Mutations in a nanobody designed against cold shock-like protein CspD

Target, CspD: MEVGIVKWFNNAKGFGFITSDSYEGDIFAHFSVIEGEGYRSLKMGQKVHFEFTHGDKGASAVRIVPITE

Starting nanobody, numbered sequentially along the chain: QVQLVESGGGLVQAGGSLRLSCAASGRTSNIIAMGWYRQAPGKQRELVAAIFVYGIIIYGDFVKGRFTISRGNAKNTVYLQMNSLSVEDTAVYYCAAITVFPSRDPDNLYEVYDYWGQGTQVTVSS

The two are predicted to dock like this:
Amino acid sequence: MEVGIVKWFNNAKGFGFITSDSYEGDIFAHFSVIEGEGYRSLKMGQKVHFEFTHGDKGASAVRIVPITE
Amino acid sequence: QVQLVESGGGLVQAGGSLRLSCAASGRTSNIIAMGWYRQAPGKQRELVAAIFVYGIIIYGDFVKGRFTISRGNAKNTVYLQMNSLSVEDTAVYYCAAITVFPSRDPDNLYEVYDYWGQGTQVTVSS
């Protein structure tokens, strides 16, 4: 799992983007890949663990685990 | 601005199939998702299917494997293959697109806009 920071997240639409030192560019984040029953939303600046894949259109998270420190 | 043009609606017998198409034109480079919503008279508009340019596909719970959304080879075109139709699928089907732009406001990084087509009627007869 990589560590990232939420760049922005639109809670009404259920998506946003993550940044990480291990990847140049934004990583797409959809609420459907966020783990946890009560935490299907993210906030700007929030730290997460995540896994992602590369596609022709960019990087997309396939698993997001919020960090609650 | 994004313009969306739907096609493929019409009358079909229960158990039949239809294929809806939607083509986007205009400022399409910022589209991150396209999809379909539907609205029957007296009901709320509900998600049918959406496909993100990143590959994530979402279906409404009522679809239950009967519909398939896909992207066409043509730029900014999506299809909805609708199989095993029932009278409960009768509704106006709207194509939708979501765009994301950098904001001009220094306090906001991105702006999100929805665009909608005019809708195409799907009528399923028993």
């Amino acid at each position: 799992m990589e560590v990232g920071i939420v760049k922005w997240f639109n809670n009404a639409k259920g998506f946003g983007f993550i940044t990480s030192d291990s990847y140049e560019g934004d990583i797409f984040a959809h609420f459907s890949v966020i783990e946890g029953e009560g935490y299907r939303s993210l906030k700007m600046g929030q730290k997460v663990h995540f896994e992602f894949t590369h596609g022709d259109k960019g990087a997309s998270a396939v698993r997001i685990v919020p960090i609650t420190e | 601005q994004v313009q969306l043009v739907e096609s493929g609606g019409g009358l079909v017998q229960a158990g039949g199939s239809l294929r809806l198409s939607c083509a986007a034109s205009g400022r399409t480079s910022n589209i991150i998702a396209m999809g379909w919503y539907r609205q029957a008279p007296g009901k709320q508009r509900e998600l049918v299917a959406a496909i993100f340019v990143y590959g994530i596909i979402i279906y409404g719970d009522f679809v239950k494997g009967r519909f398939t959304i896909s992207r066409g080879n043509a730029k900014n075109t999506v299809y909805l293959q609708m199989n095993s139709l029932s009278v409960e699928d009768t509704a106006v089907y709207y194509c939708a697109a979501i765009t994301v732009f950098p904001s001009r406001d220094p306090d906001n990084l991105y702006e999100v806009y929805d665009y909608w087509g005019q809708g195409t009627q799907v009528t399923v007869s028993s």

However plausible, the structures and binding effects described here were computed, not measured.

1. Val112Gln, in the binder's CDR3, was predicted to diminish binding greatly. The valine had rested against target Trp8, Lys13 and Phe15, whereas the mutant could not be placed reliably. A polar amide probably suited this largely aromatic patch poorly. The starting design remained the running best.

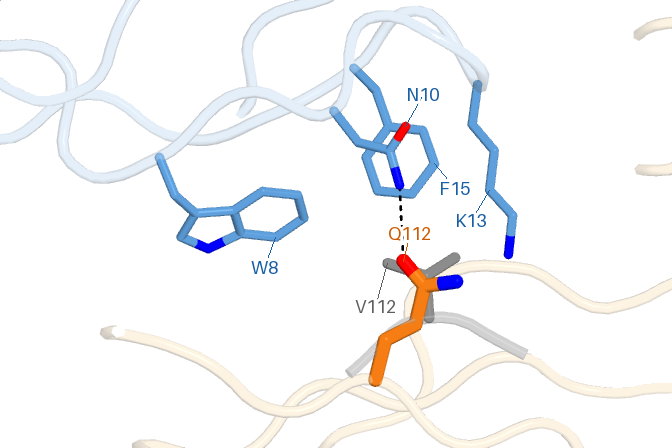
Val112Gln with target Trp8, Asn10, Lys13 and Phe15; old side chains are gray, new ones orange and target residues blue. In every panel, a dashed line is a polar contact in that particular model; some don't hold up in repeat predictions, and the text doesn't count them.

2. With Val53Gln and Tyr54Trp in CDR2 and Val100Lys in CDR3, predicted binding was much weaker. Val53 had grazed target Lys57, Tyr54 had covered target Phe17, Phe28, Lys57 and Ser60, and Val100 had met target Phe15. No dependable complex emerged, and the effects of the discarded mutations could not be separated.

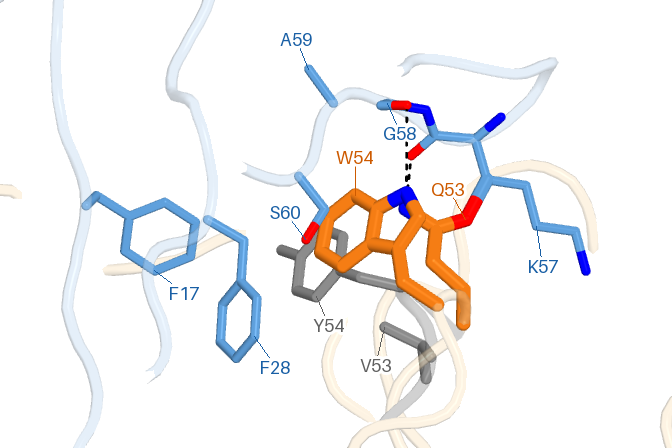
Tyr54Trp and Val53Gln with target Phe17, Phe28, Lys57 and Ser60.

3. Phe52Trp, in CDR2, was predicted to boost binding and gave a new running best. Tryptophan kept the packing against target Phe15, Phe28 and His30 and added a hydrogen bond to His30, a likely source of the gain, since phenylalanine lacks a ring NH. Nearby, binder Val53 settled against target Phe28, and binder Tyr54 exchanged target Lys57 for Gly55 and Ala59. Binder Ile56 and Ile98 lost touch with target Phe28 and Phe15, respectively.

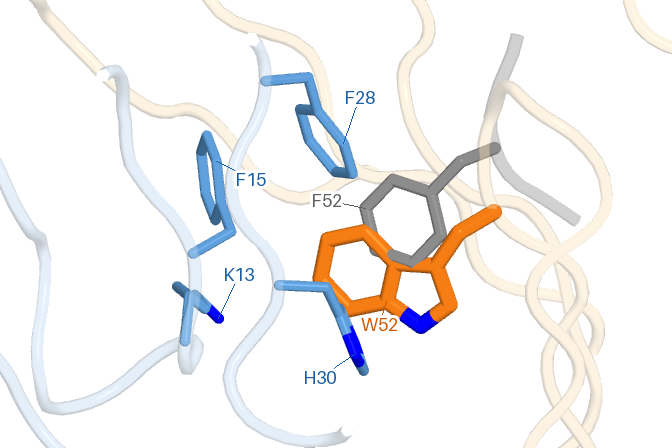
Phe52Trp with target Lys13, Phe15, Phe28 and His30.

4. Asp107Ser, in CDR3, left predicted binding about the same and was not kept. Neither side chain engaged the target consistently. Hydrogen bonds appeared elsewhere, from the binder's Ser29 backbone to target Lys57 and from binder Tyr54 to the target's Gly58 backbone, without evident benefit.

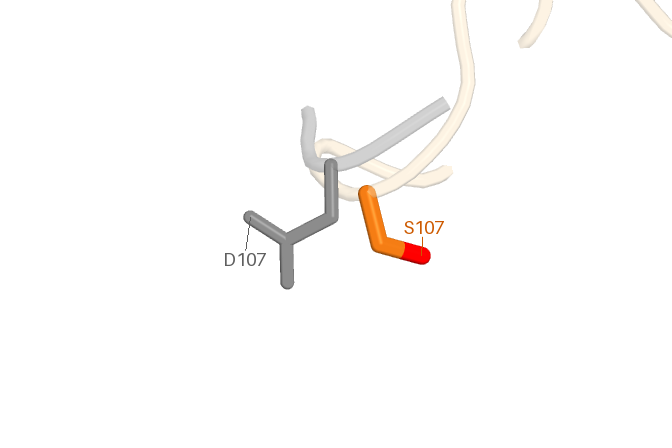
Asp107Ser, with no target residue near enough to draw.

5. After Ile58Leu, in CDR2, predicted binding was essentially unchanged. Leucine preserved the contact with target His30 and also reached Phe31, but the two hydrophobic isomers appeared to serve equally well. The running best kept isoleucine.

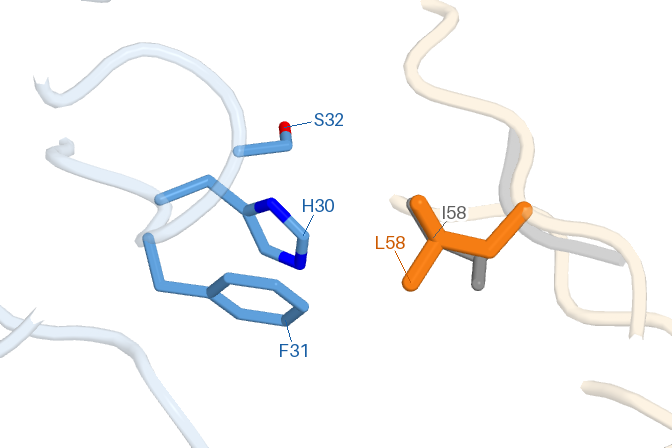
Ile58Leu with target His30, Phe31 and Ser32.

6. The variant combining Ala33Ser in CDR1 with Val100Phe and Tyr113Glu in CDR3 was expected to be a weaker binder and was dropped. Positions 33 and 113 had no lasting target contact before or after. Phe100 extended beyond target Phe15 to Trp8 and Phe17, while binder Leu109 lost its contact with Trp8, and binder Tyr54 traded target Gly55 for Lys57. The larger ring may have disturbed its neighbours, although this step did not isolate it.

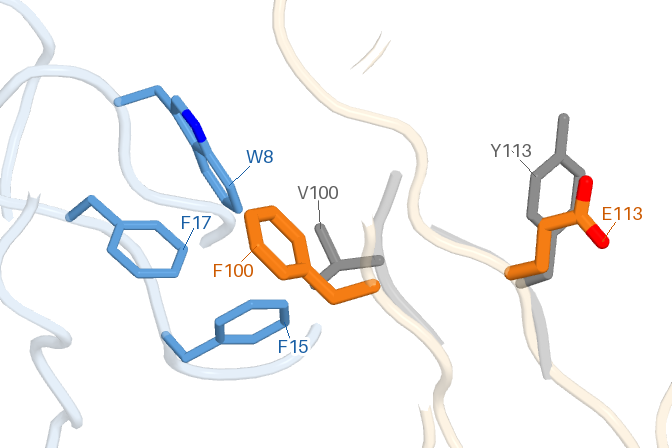
Val100Phe and Tyr113Glu with target Trp8, Phe15 and Phe17.

7. Ile32Trp, in CDR1, made predicted binding far weaker and was rejected. Isoleucine had lain against target Phe15, and the mutant had no credible binding orientation. The bulky indole was possibly too large for that space.

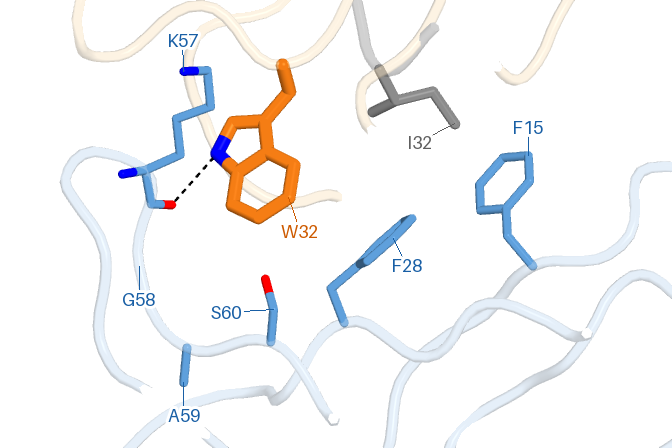
Ile32Trp with target Phe15, Phe28 and Lys57 through Ser60.

8. Together, Ala33Ser in CDR1, Tyr54Phe in CDR2 and Thr99Val in CDR3 were predicted to boost binding, and all entered the running best. Phe54 retained the tyrosine's contacts with target Phe28, Gly58, Ala59 and Ser60, and touched Lys57 in place of Gly55. Positions 33 and 99 still made no persistent target contact. The tyrosine hydroxyl thus seemed dispensable, but the gain could also have come from indirect effects on loop shape.

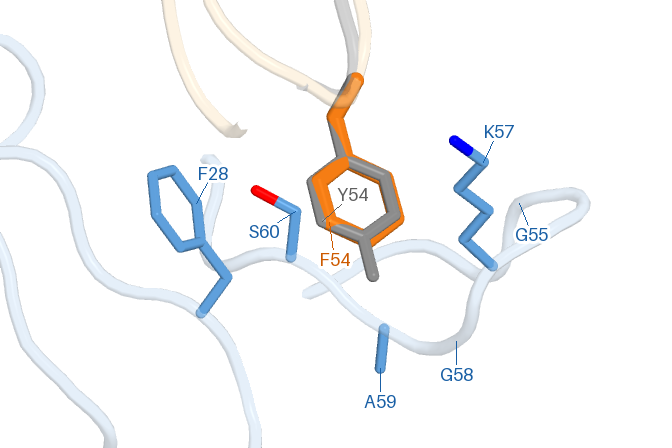
Tyr54Phe with target Phe28, Gly55 and Lys57 through Ser60.

9. Predicted binding was weaker with Ile58Glu in CDR2, so isoleucine stayed. Glutamate kept the contact with target His30 and added Phe31, as leucine had done without penalty. The cost therefore probably came from partly burying a charge at a site suited to hydrophobic packing. Binder Ile98 also gained contact with target Lys13.

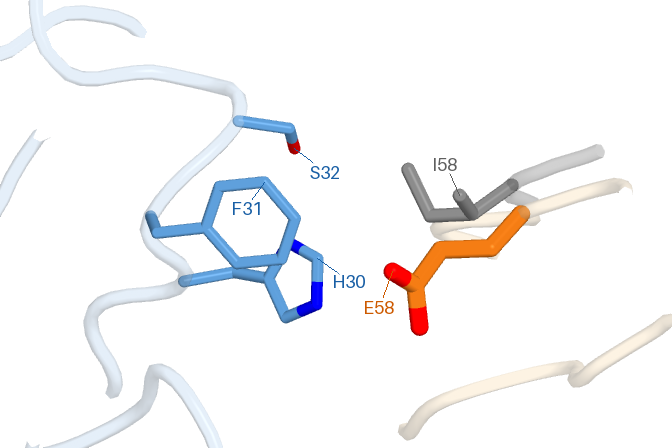
Ile58Glu with target His30, Phe31 and Ser32.

10. Leu109Trp, in CDR3, had little effect on predicted binding and was not adopted. Both side chains lay against target Lys7 and Trp8, and binder Ile98 again picked up target Lys13. The site appeared to accommodate extra bulk without rewarding it.

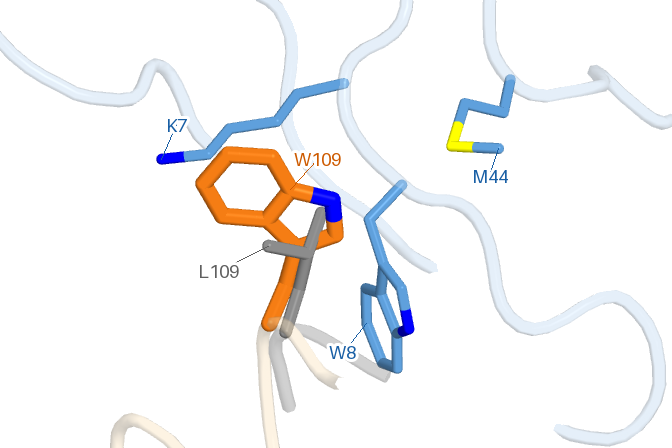
Leu109Trp with target Lys7, Trp8 and Met44.

11. Trp52Phe in CDR2, with Val100Leu and Asn108Glu in CDR3, was predicted to diminish binding, and the set was discarded. Position 52 kept its packing but lost the hydrogen bond to target His30. Leu100 spread from target Phe15 to Trp8 and Phe17, Glu108 formed a new hydrogen bond to target Trp8, and binder Ile32 and Ile98 gained target Phe28 and Phe15, respectively. However, binder Tyr110 lost its hydrogen bond to target Asp26, and binder Val112 left target Phe15. Reversing step 3 plausibly contributed, as might crowding in CDR3.

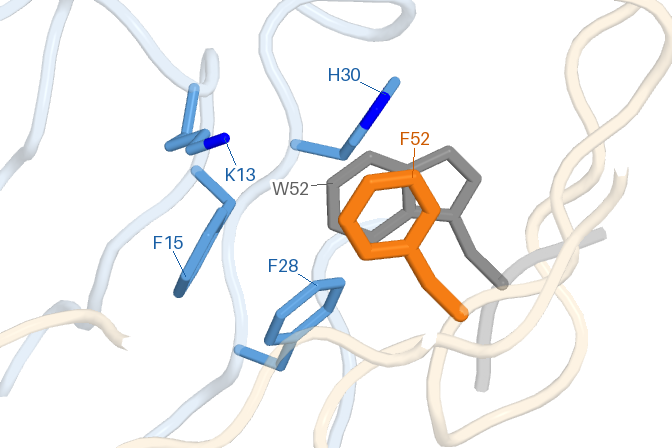
Trp52Phe with target Lys13, Phe15, Phe28 and His30.

12. Combining Trp52Phe and Ile56Thr in CDR2 with Asp114Glu in CDR3 gave much weaker predicted binding, leaving the running best unchanged. Binder Trp52 and Ile56 had both engaged target His30, and binder Asp114 had formed a salt bridge with target Lys13. Altering both regions may have been too disruptive, but there was no trustworthy complex to show which interactions failed.

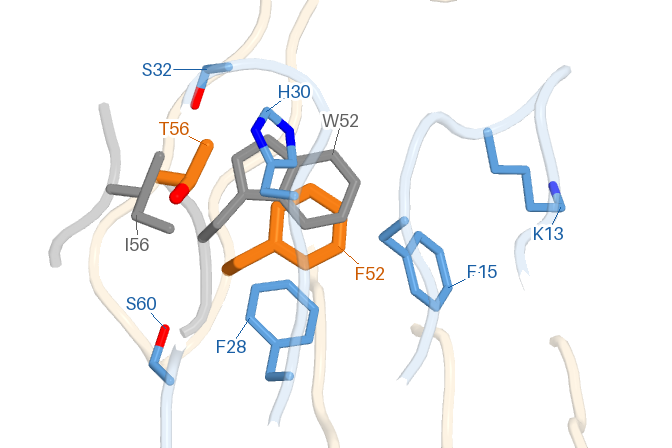
Trp52Phe and Ile56Thr with target Phe15, Phe28, His30 and Ser32.

13. The CDR2 mutant Trp52Ala was expected to be a far weaker binder and was set aside. It could not be positioned with confidence. A methyl group presumably could neither fill the indole's place against target Phe15, Phe28 and His30 nor replace its hydrogen bond.

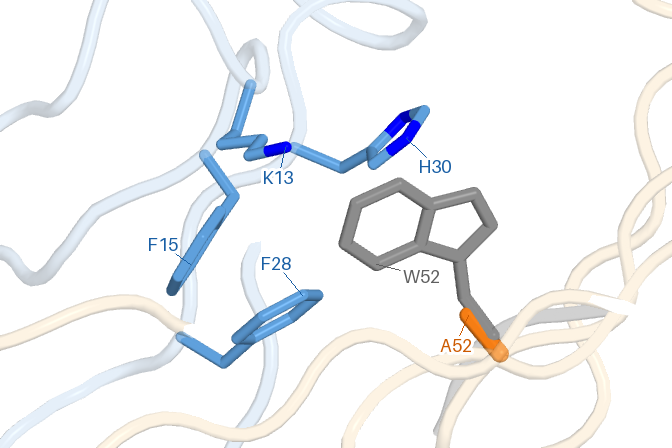
Trp52Ala, overlaid on the earlier design's pose, with target Lys13, Phe15, Phe28 and His30.

14. Phe54Gln, in CDR2, was predicted to diminish binding and was not retained. Glutamine touched target Gly55 and Ser60 and hydrogen-bonded to the Gly58 backbone, but gave up the ring's packing against target Phe28 and Lys57 through Ala59. Neither the polar bond nor a contact gained between binder Ile98 and target Lys13 seemed to compensate.

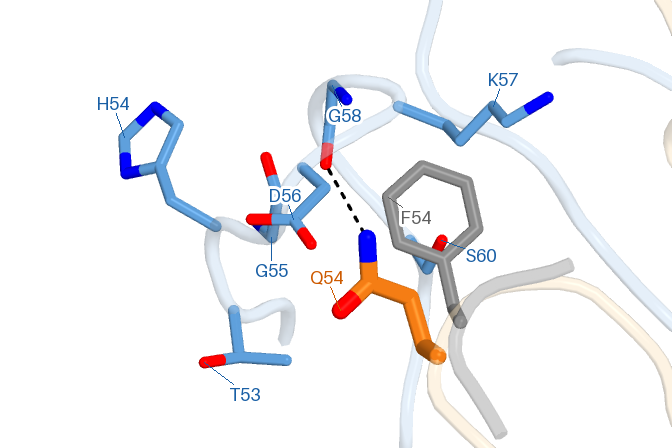
Phe54Gln with target Gly55, Lys57, Gly58 and Ser60.

15. With Ile32Tyr, Phe54Ser and Tyr110Val, one in each CDR, predicted binding was far weaker, and none was kept. Ile32 had contacted target Phe15, and Phe54 had covered target Phe28 and Lys57 through Ser60. Tyr110 had leaned on target Trp8 and Phe17 while hydrogen-bonding to Asp26. No convincing complex was obtained; added bulk at 32 and the loss of either ring were all possible causes.

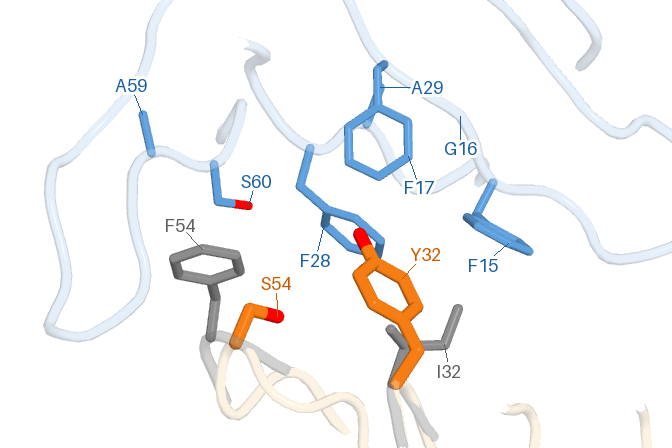
Phe54Ser and Ile32Tyr, overlaid on the earlier design's pose, with target Phe15, Phe17, Phe28, Ala59 and Ser60.

16. Asn108Leu, in CDR3, made no appreciable difference to predicted binding and was not carried forward. Asparagine had no stable target contact and leucine only brushed target Trp8, consistent with a position at the rim of the interface.

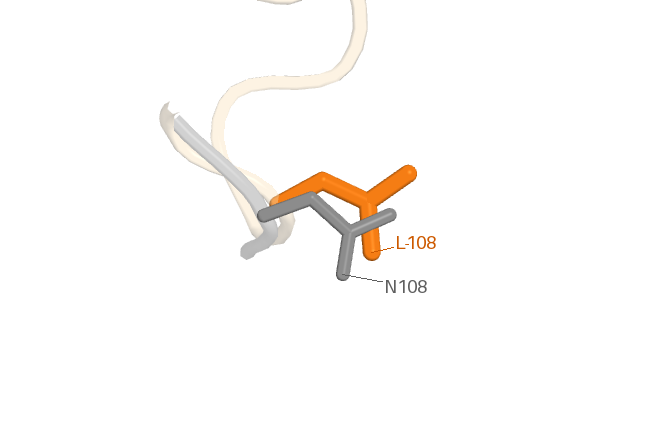
Asn108Leu, with no target residue near enough to draw.

17. Predicted binding was stronger with Leu109Pro in CDR3, which joined the running best. Proline kept the contacts with target Lys7 and Trp8, while binder Ile98 gained target Lys13 and Phe15. Because leucine and tryptophan had touched the same residues, proline's advantage may have come from restraining the backbone in a favorable loop shape.

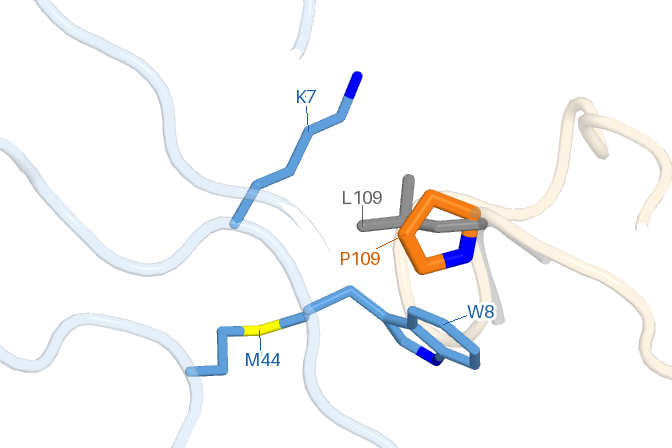
Leu109Pro with target Lys7, Trp8 and Met44.

The best design overall had this sequence: QVQLVESGGGLVQAGGSLRLSCAASGRTSNIISMGWYRQAPGKQRELVAAIWVFGIIIYGDFVKGRFTISRGNAKNTVYLQMNSLSVEDTAVYYCAAIVVFPSRDPDNPYEVYDYWGQGTQVTVSS

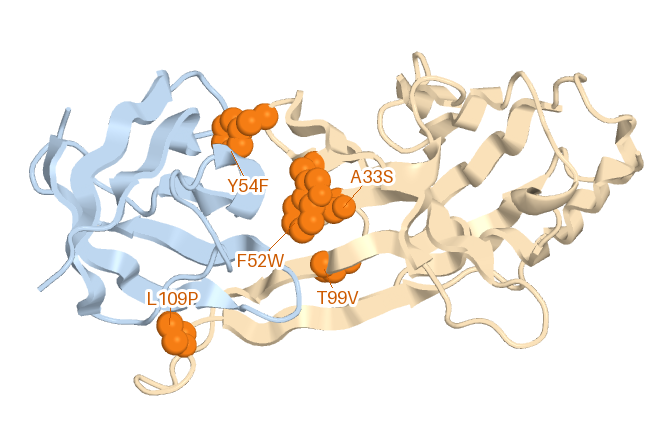
The final complex, with the target pale blue, the binder pale orange and side chains that differ from the start as orange spheres.

This design carried Ala33Ser, Phe52Trp, Tyr54Phe, Thr99Val and Leu109Pro and was expected to be a much stronger binder than the starting nanobody. Its interface was modelled with moderate confidence and left binder framework Lys75 near the like charge of target Lys57, an arrangement no step tested.

Overall, the predictions favored hydrophobic coverage of CspD's exposed aromatic residues. In CDR2, they preferred tryptophan at 52 to pack against and hydrogen-bond with target His30, a phenyl ring at 54 against target Phe28, and an aliphatic residue at 58. Around target Phe15, they favored retaining the binder's aliphatic Ile32 and Val112 and, less certainly, Val100. Proline was preferred at 109, beside target Lys7 and Trp8. Binder Tyr110 and Asp114 supplied polar links to target Asp26 and Lys13, though neither was mutated alone. The predictions argued against a bulky ring at 32, truncation at 52, glutamine at 54 or 112, and a negative charge at 58.